Engineer: The target is the large ribosomal subunit protein eL18 from a Nitrososphaeria archaeon, possibly just one domain of it, and the binder is an antibody Fv. Residues are numbered sequentially along each chain.
Target sequence: MKKKSENPVLKETIEALKKVAEGRNEAFWSSVLEKLSSPRSRMSVVNVGKISRLTKENDLVLVPGKLLGGGLIDHPVKVGALSASRSAVEKITAVGGSVMSLTDLAKQNPRGSGIIVMGG
Starting heavy-chain and light-chain sequences: VH: QVQLQQSRAELARPGASVKMSCKASGYTLTYDLIQWVKQRPGQALEWIGYIYFPDLSTKNNQKFKDKATLTADKSSSTAYMQLSSLTSDDSAVYYCARLDAGAGYWGQGTTLTVSS VL: DIVLTQSPAILSVTPGDSVSLSCRASQSISKPLHWYQQRSHESPRLLITYASRLASGIPSRFSGNGSGTDFTLNINSVETEDFGMYFCQQLGSSPYTFGGGTKLEIK

The predicted pose of the binder on its target:
Amino acid sequence: MKKKSENPVLKETIEALKKVAEGRNEAFWSSVLEKLSSPRSRMSVVNVGKISRLTKENDLVLVPGKLLGGGLIDHPVKVGALSASRSAVEKITAVGGSVMSLTDLAKQNPRGSGIIVMGG
Amino acid sequence: QVQLQQSRAELARPGASVKMSCKASGYTLTYDLIQWVKQRPGQALEWIGYIYFPDLSTKNNQKFKDKATLTADKSSSTAYMQLSSLTSDDSAVYYCARLDAGAGYWGQGTTLTVSS
Amino acid sequence: DIVLTQSPAILSVTPGDSVSLSCRASQSISKPLHWYQQRSHESPRLLITYASRLASGIPSRFSGNGSGTDFTLNINSVETEDFGMYFCQQLGSSPYTFGGGTKLEIK
Repeated sequence: MKKKSENPVLKETIEALKKVAEGRNEAFWSSVLEKLSSPRSRMSVVNVGKISRLTKENDLVLVPGKLLGGGLIDHPVKVGALSASRSAVEKITAVGGSVMSLTDLAKQNPRGSGIIVMGG
Repeated sequence: QVQLQQSRAELARPGASVKMSCKASGYTLTYDLIQWVKQRPGQALEWIGYIYFPDLSTKNNQKFKDKATLTADKSSSTAYMQLSSLTSDDSAVYYCARLDAGAGYWGQGTTLTVSS
Repeated sequence: DIVLTQSPAILSVTPGDSVSLSCRASQSISKPLHWYQQRSHESPRLLITYASRLASGIPSRFSGNGSGTDFTLNINSVETEDFGMYFCQQLGSSPYTFGGGTKLEIK
């Protein structure tokens, strides 16, 4: 019998986000949990160029799928992602931004205020 | 509080290899770029390269291609640098640091002395 | 490789003076230029990212500006704790090179 193929990072992320949402019952994080339940949302791709076009300096961005390094960015953003390529992190770091796990984004923003969701 | 704790000073002979560590505490490294930097006494900083924690890929300064090998252990949030074929020119303080726009944490440095 | 030329090499000032430190890149980079302070016998400390963004916990007397090839670190009203070495680092092109440094010393 083969082991279930569920992604351990995804499982840990869902458990951590449930704890954040549990204490506050925030609609935002409940919505994020629904997106993480969907393979379509988790497989969605957001490139750095899309983030650049749709954000202002220091915006908070949530990517329930994959953050990839396509395109250019010229201002800092903070991005929480389910997964991120090296090139995306390199580009965002170079312009003064940061990339973090969805768990860390939730811990820093338990209410979800001002977070722009992209993809999914 | 995030800290990068580096391994203690090393004394080595020419031709040997050493492996230094850089351990994060107070924070689990996730989408972090950990750079390594060389500084000889009274001299400027030289960029060696970085390691990207999620996939352990590296970007290396060509100058150090055959000198430095960057690795990491994700479960312990520890980055490593191995220096090979040591010469006296490798005597220096070596720093690890996060490439992070907001916090920019640096380790305390590891001193390597290469002498016969 | 992009060469960063810092000037002056040594800057002698009295506490309370305001100073500007220069970092010039051999090729145009947009703004991915960081500034670091290194006091004697200490590791470097991040001051400024992306030419002008003040790092966490850094006093507002520090500021930066510039883009392309010419970058400046400003220290308004130097304090005794500010003496030491200052380095710039570019993240525009690998390898992510550092400048040669400016020593800020007491006059």

Analyst: Every structure and every effect here is computed, by comparing a prediction model's interface scores, not measured; whether any of these designs really binds is unknown.

Engineer: First, a double mutant in the second heavy-chain CDR loop: heavy-chain Tyr50→Ser with heavy-chain Tyr52→Asp. Tyr50 packs on the target's Arg86 and Glu90 and hydrogen-bonds to Glu90. Tyr52 packs on Ser85, Arg86 and Val89 and hydrogen-bonds to the backbone of Ala84. True or false: this mutant would outperform the starting design in binding the target?

Analyst: False. It is predicted to underperform by a wide margin, so the starting design stays the current lead. The model finds no reliable placement for either new side chain. A likely reason is the loss of two large aromatic rings, which neither small serine nor charged aspartate can replace. The pair can't tell us which loss matters more.

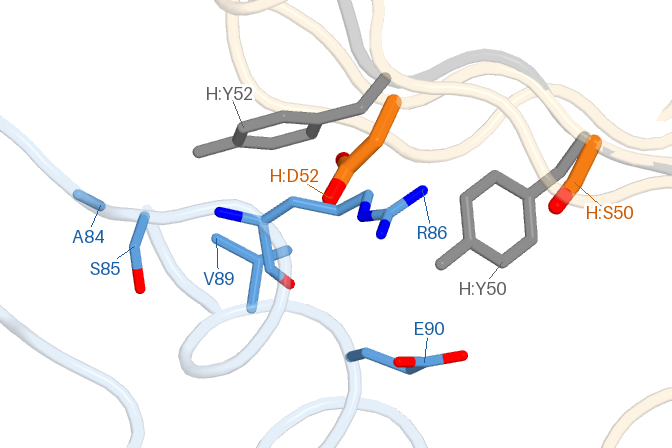
Heavy-chain Tyr50→Ser and Tyr52→Asp laid onto the earlier design's pose, with old side chains gray, new ones orange, and target residues Ala84, Ser85, Arg86, Val89 and Glu90 blue. These views use one predicted model apiece and draw its polar contacts as dashes; the text follows the consensus of the predictions, so the two can differ.

Engineer: Next, light-chain Pro32→Val, in the first light-chain CDR loop. Pro32 packs on the target's Ala94. Where does this mutant land relative to the current lead?

Analyst: On par, by prediction, so the lead is unchanged. Val32 packs on Ala94 just as proline did. One small nonpolar side chain probably serves as well as another against an alanine.

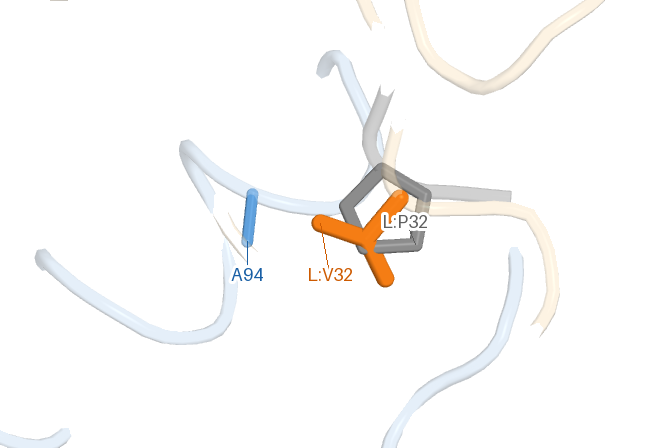
Light-chain Pro32→Val beside the target's Ala94.

Engineer: Now one mutation on each chain: heavy-chain Tyr31→Phe and light-chain Arg53→Phe. Tyr31, in the first heavy-chain CDR loop, packs on Ser83, Ala84, Val99, Met100 and Ser101 and hydrogen-bonds to the backbone of Leu82. Arg53, in the second light-chain CDR loop, forms a salt bridge with Glu57, hydrogen-bonds to Asn58 and packs on Pro76. How does the mutant bind compared with the current lead?

Analyst: More tightly, by prediction, and plainly so. It becomes the current lead, carrying both mutations. Phe31 keeps the old packing and adds Ala81, while losing the hydrogen bond. Phe53 gives up the salt bridge but packs on Glu57 and Pro76, and light-chain Thr49 now packs on Gly96. Perhaps nonpolar packing more than repays the lost polar contacts, but the two mutations came together, so neither earns the credit alone.

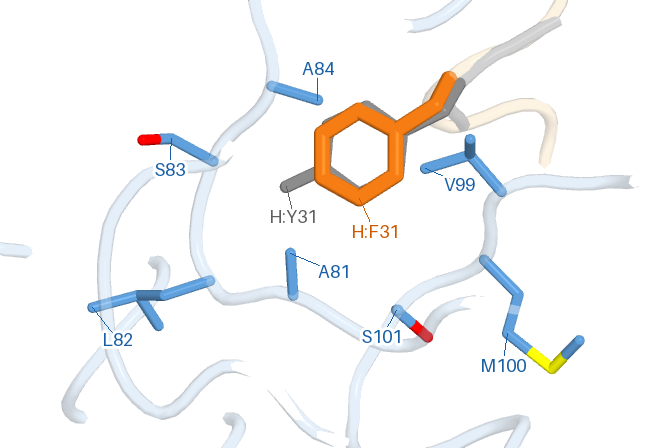
Heavy-chain Tyr31→Phe with target residues Ala81, Leu82, Ser83, Ala84, Val99, Met100 and Ser101.

Engineer: Back to the second heavy-chain loop, with heavy-chain Tyr52→Arg and heavy-chain Ser57→Gly. Tyr52 still has its packing and its hydrogen bond to the Ala84 backbone, and Ser57 hydrogen-bonds to Arg86. Would this mutant hurt the binder's grip on the target?

Analyst: Yes, it is predicted to weaken binding severely, and the current lead stands. Neither new residue gets a trustworthy position. Arg52 would bring positive charge close to the target's own Arg86, a plausible source of trouble, though the loss of Ser57's hydrogen bond may contribute too.

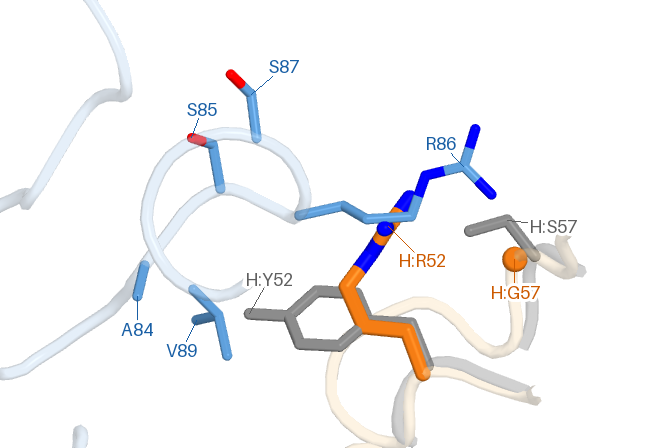
Heavy-chain Tyr52→Arg and Ser57→Gly laid onto the earlier design's pose, with target residues Ala84, Ser85, Arg86, Ser87 and Val89.

Engineer: Take heavy-chain Tyr50→Phe alone. The tyrosine packs on Arg86 and Glu90 and hydrogen-bonds to Glu90. Could this cost the binder some of its grip?

Analyst: No, the predicted grip stays as before, and so does the lead. Phe50 packs on the same two residues without the hydrogen bond. That suggests the aromatic ring matters more here than the hydroxyl.

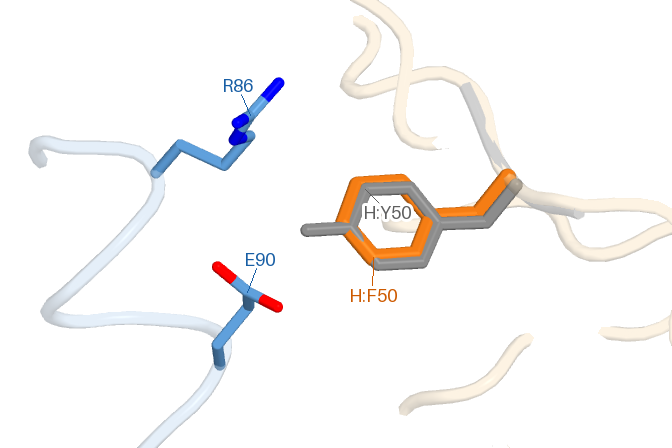
Heavy-chain Tyr50→Phe with target residues Arg86 and Glu90.

Engineer: Then heavy-chain Phe31→Asp together with heavy-chain Tyr50→Lys. Phe31 packs on Ala81, Ser83, Ala84, Val99, Met100 and Ser101; Tyr50 has the contacts just described. What outcome for binding would you anticipate?

Analyst: A steep decline, by prediction; the current lead stays. The model can't place either new side chain with confidence. Both mutations swap an aromatic ring for a charged chain, and Asp31 would face a largely nonpolar patch. The damage can't be divided between them.

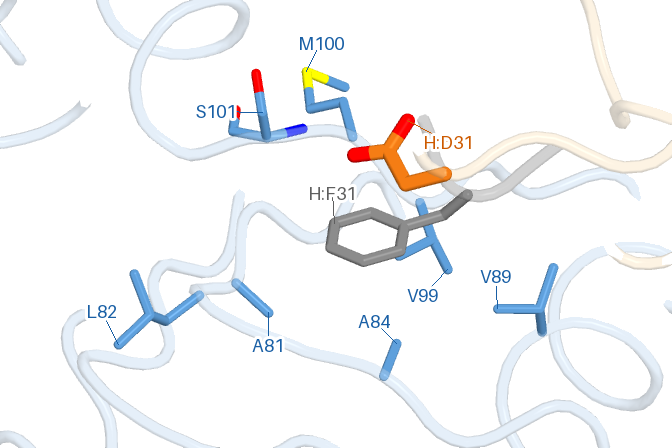
Heavy-chain Phe31→Asp laid onto the earlier design's pose, with target residues Ala81, Leu82, Ala84, Val89, Val99, Met100 and Ser101.

Engineer: On the light chain, Tyr50→Met in the second CDR loop. Tyr50 packs on Asp74 and Val95. True or false: this mutant would outperform the current lead?

Analyst: False; the two are predicted to tie, and the lead is kept. Met50 packs on the same pair. Elsewhere, heavy-chain Leu99 gains packing on Thr93 and light-chain His34 a hydrogen bond to the Ala94 backbone, with no predicted benefit overall. A long, flexible nonpolar side chain seems able to stand in for the ring.

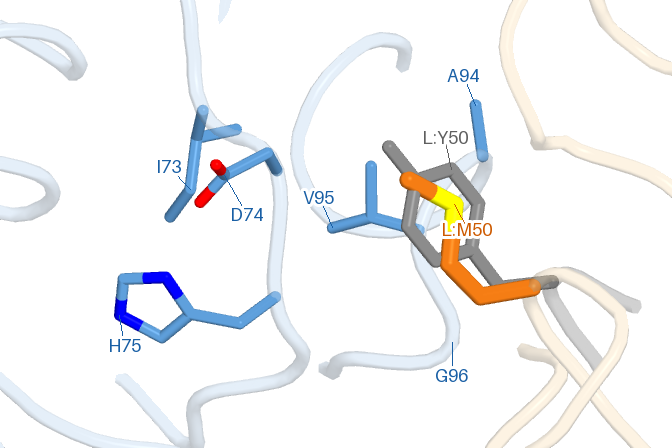
Light-chain Tyr50→Met with target residues Ile73, Asp74, His75, Ala94, Val95 and Gly96.

Engineer: Into the third heavy-chain CDR loop: heavy-chain Asp100→Gly. Asp100 packs on Thr93. Where does this mutant land?

Analyst: Above the current lead, by a plain predicted margin, so Asp100→Gly is carried forward with Phe31 and light-chain Phe53. Gly100 makes only slight contact with Thr93 and Gly97, so the contacts don't explain the gain. Removing a charged side chain that had no charged partner here may help, but that is a guess.

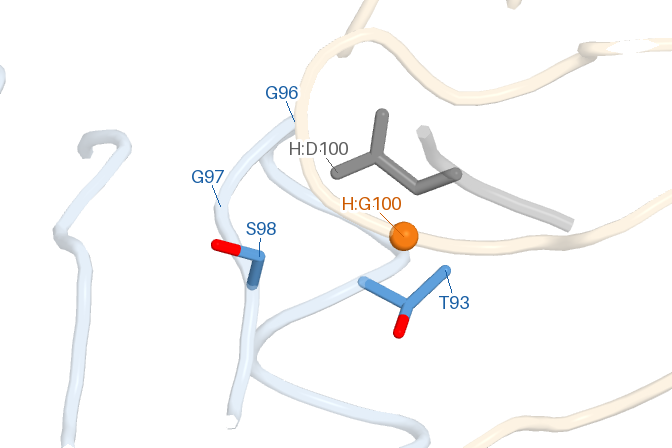
Heavy-chain Asp100→Gly with target residues Thr93, Gly96, Gly97 and Ser98.

Engineer: In the same loop, heavy-chain Leu99→Ile with heavy-chain Ala101→Gly. Leu99 packs on Thr93, and Ala101 lightly touches Gly96 and Gly97. How does this mutant bind compared with the current lead?

Analyst: Just as the lead does, by prediction, so nothing changes hands. Ile99 has only a marginal touch on Thr93, while Gly101 forms a backbone-to-backbone hydrogen bond with Gly97. On the light chain, Thr49 gains a hydrogen bond to the Val95 backbone and Phe53 packs on Asp74. Small losses and gains may cancel out.

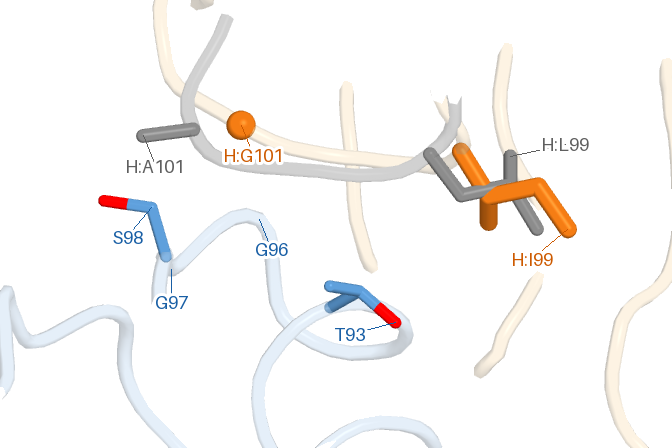
Heavy-chain Leu99→Ile and Ala101→Gly with target residues Thr93, Gly96, Gly97 and Ser98.

Engineer: Consider heavy-chain Phe31→Tyr, restoring the original residue. Phe31 packs on Ser83, Ala84, Val99, Met100 and Ser101. Would this hurt the binder's grip?

Analyst: No, predicted binding holds steady, and the lead keeps Phe31. Tyr31 retains all that packing and regains its hydrogen bond to the Leu82 backbone. The shared ring probably does most of the work. This also hints that the earlier double mutant's gain owed more to light-chain position 53, though the background has since changed.

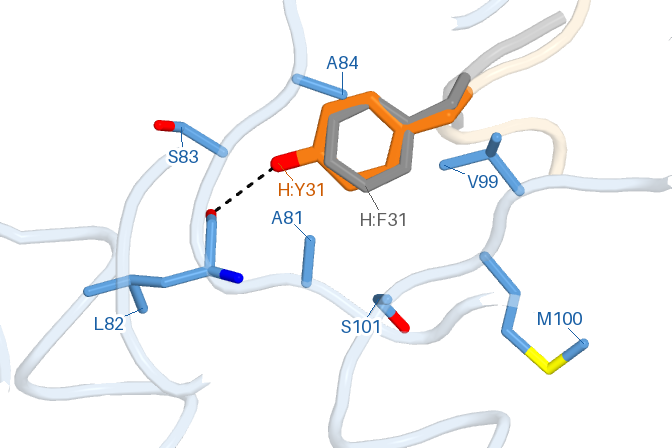
Heavy-chain Phe31→Tyr with target residues Ala81, Leu82, Ser83, Ala84, Val99, Met100 and Ser101.

Engineer: And light-chain position 53 itself, with Phe53→His? The phenylalanine packs on Glu57, His75 and Pro76. Could the change cost some grip?

Analyst: No, the grip is predicted to stay as it was, and so does the lead. His53 packs on Glu57 and Pro76 and hydrogen-bonds to Glu57, but loses His75. Small shifts follow nearby: heavy-chain Phe31 gains Ala81, and light-chain Pro32 takes over packing on Ala94 from His34. A polar aromatic ring appears to trade one kind of contact for another.

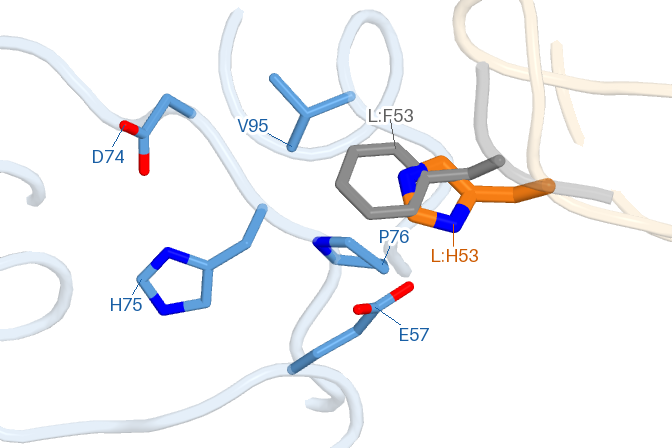
Light-chain Phe53→His with target residues Glu57, Asp74, His75, Pro76 and Val95.

Engineer: Another cross-chain pair: heavy-chain Gly102→Lys, in the third CDR loop, and light-chain Pro32→Tyr. Gly102 only grazes Gly96, and Pro32 only grazes Ala94. What would you anticipate?

Analyst: Essentially no change in predicted binding; the lead stands. Lys102 hydrogen-bonds to Asn58, and Tyr32 packs on Ala94. These added contacts bring no predicted gain, perhaps because they lie at spots that contribute little.

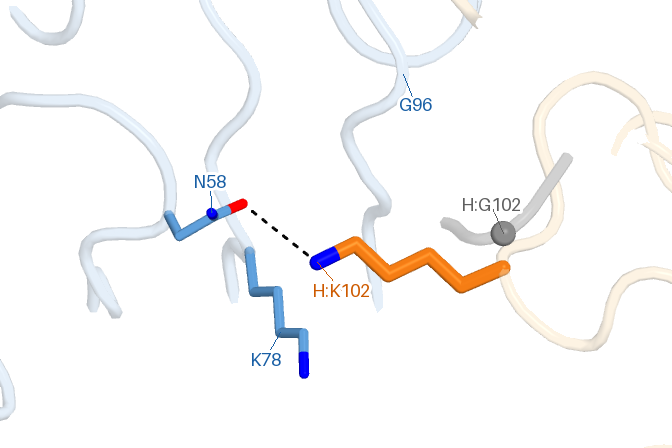
Heavy-chain Gly102→Lys with target residues Asn58, Lys78 and Gly96.

Engineer: Heavy-chain Gly102→Lys by itself, then, starting from the same slight touch on Gly96. True or false: it would outperform the current lead?

Analyst: False; a tie is predicted, and the lead remains. Without the light-chain change, Lys102 holds no lasting contact with the target. A long, flexible, charged chain may simply stay in solvent here.

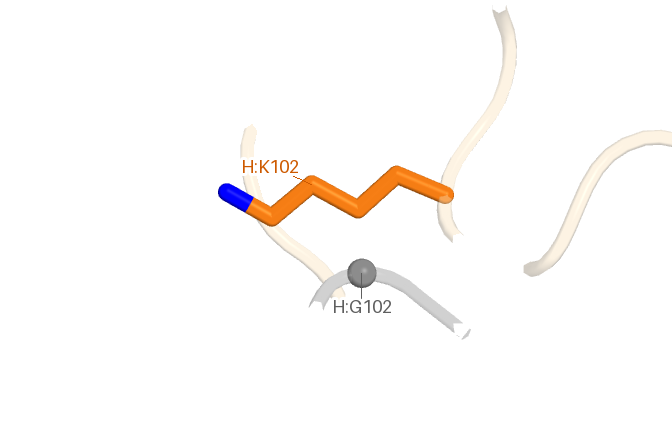
Heavy-chain Gly102→Lys, with no target residue close enough to be drawn.

Engineer: Heavy-chain Ala101→Gly, also by itself. Ala101 makes light contact with Gly96 and Gly97. Where does it land?

Analyst: On par with the current lead, by prediction, so alanine stays. Gly101 brushes Thr93, Gly96 and Gly97. Alanine's single methyl group was doing little, so its removal plausibly costs little.

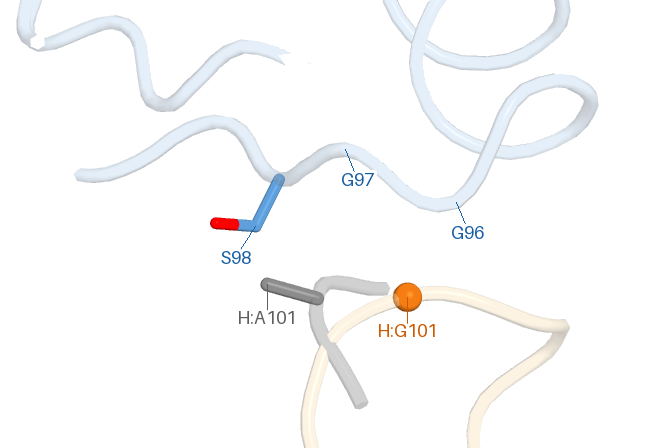
Heavy-chain Ala101→Gly with target residues Gly96, Gly97 and Ser98.

Engineer: Light-chain Thr49→Arg is a framework mutation. Thr49 packs on Gly96. How does this mutant bind compared with the current lead?

Analyst: Equally well, by prediction, and the lead is kept. Arg49 still packs on Gly96 and adds a hydrogen bond to its backbone. Around it, light-chain Pro32 gains Ala94, Tyr50 a hydrogen bond to the Asp74 backbone, and Leu91 gains Thr93, while His34 loses Ala94 and Phe53 loses His75. The new contacts may be offset by those lost.

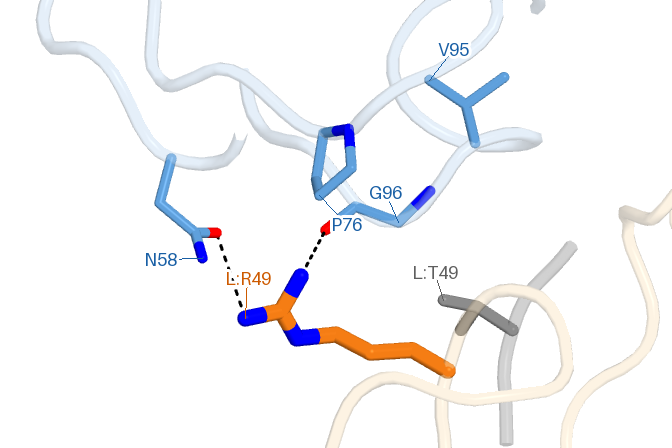
Light-chain Thr49→Arg with target residues Asn58, Pro76, Val95 and Gly96.

Engineer: Last, light-chain Phe53→Trp. Phe53 packs on Glu57, His75 and Pro76. Would this hurt the binder's grip?

Analyst: No, predicted binding holds steady, and Phe53 stays. Trp53 packs on Glu57 and Pro76 but not His75, and packing on Ala94 passes from light-chain His34 to Pro32. A larger ring seems to find no extra advantage.

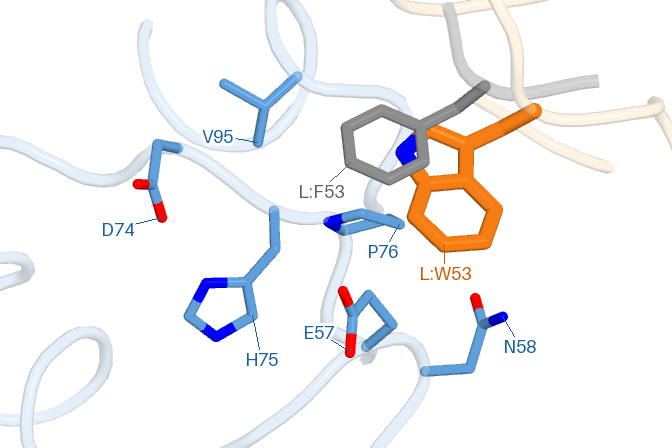
Light-chain Phe53→Trp with target residues Glu57, Asn58, Asp74, His75, Pro76 and Val95.

Engineer: So which design finishes best?

Analyst: The one with heavy-chain Tyr31→Phe, heavy-chain Asp100→Gly and light-chain Arg53→Phe, predicted to bind far better than the starting design.
Final heavy-chain and light-chain sequences: VH: QVQLQQSRAELARPGASVKMSCKASGYTLTFDLIQWVKQRPGQALEWIGYIYFPDLSTKNNQKFKDKATLTADKSSSTAYMQLSSLTSDDSAVYYCARLGAGAGYWGQGTTLTVSS VL: DIVLTQSPAILSVTPGDSVSLSCRASQSISKPLHWYQQRSHESPRLLITYASFLASGIPSRFSGNGSGTDFTLNINSVETEDFGMYFCQQLGSSPYTFGGGTKLEIK

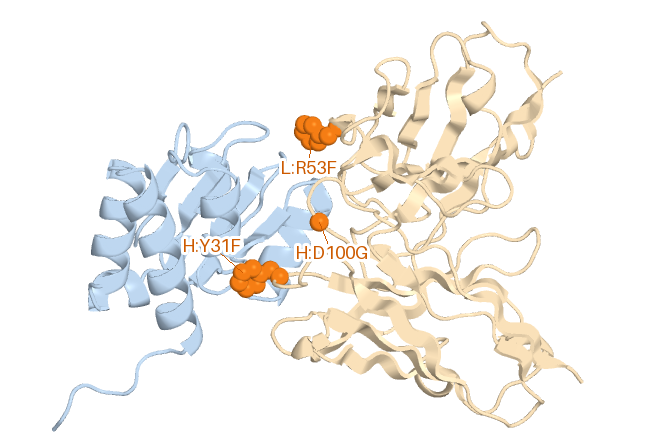
The whole final complex, with the target pale blue, the binder pale orange, and the side chains that differ from the start as orange spheres.

Engineer: What does this target want from a binder?

Analyst: The predictions favor aromatic rings at the heavy-chain positions that carry the interface. At 31, Phe or Tyr suits the patch formed by Ser83, Ala84, Val99, Met100 and Ser101. At 50, Phe or Tyr packs on Arg86 and Glu90. At 52, keep Tyr: both mutants that replaced it, with Asp or Arg, fell far behind, though each carried a second change. Avoid charge at 31 and 50 as well, with the same caution, since Asp31 and Lys50 were only tried together. Ser57, beside Arg86, is best left alone, as its loss was never tested separately.

On the light chain, position 53 accepts Phe, His or Trp near Glu57 and Pro76; Arg belonged to a weaker predicted design, but was not replaced in isolation. Position 50 takes Tyr or Met against Asp74 and Val95. Positions 32 and 49 are tolerant.

In the third heavy-chain loop, favor Gly over Asp at 100, the clearest single-mutation gain. Positions 101 and 102 tolerate change without predicted benefit. More broadly, an added hydrogen bond is no promise of better predicted binding here: several mutants gained one and only tied.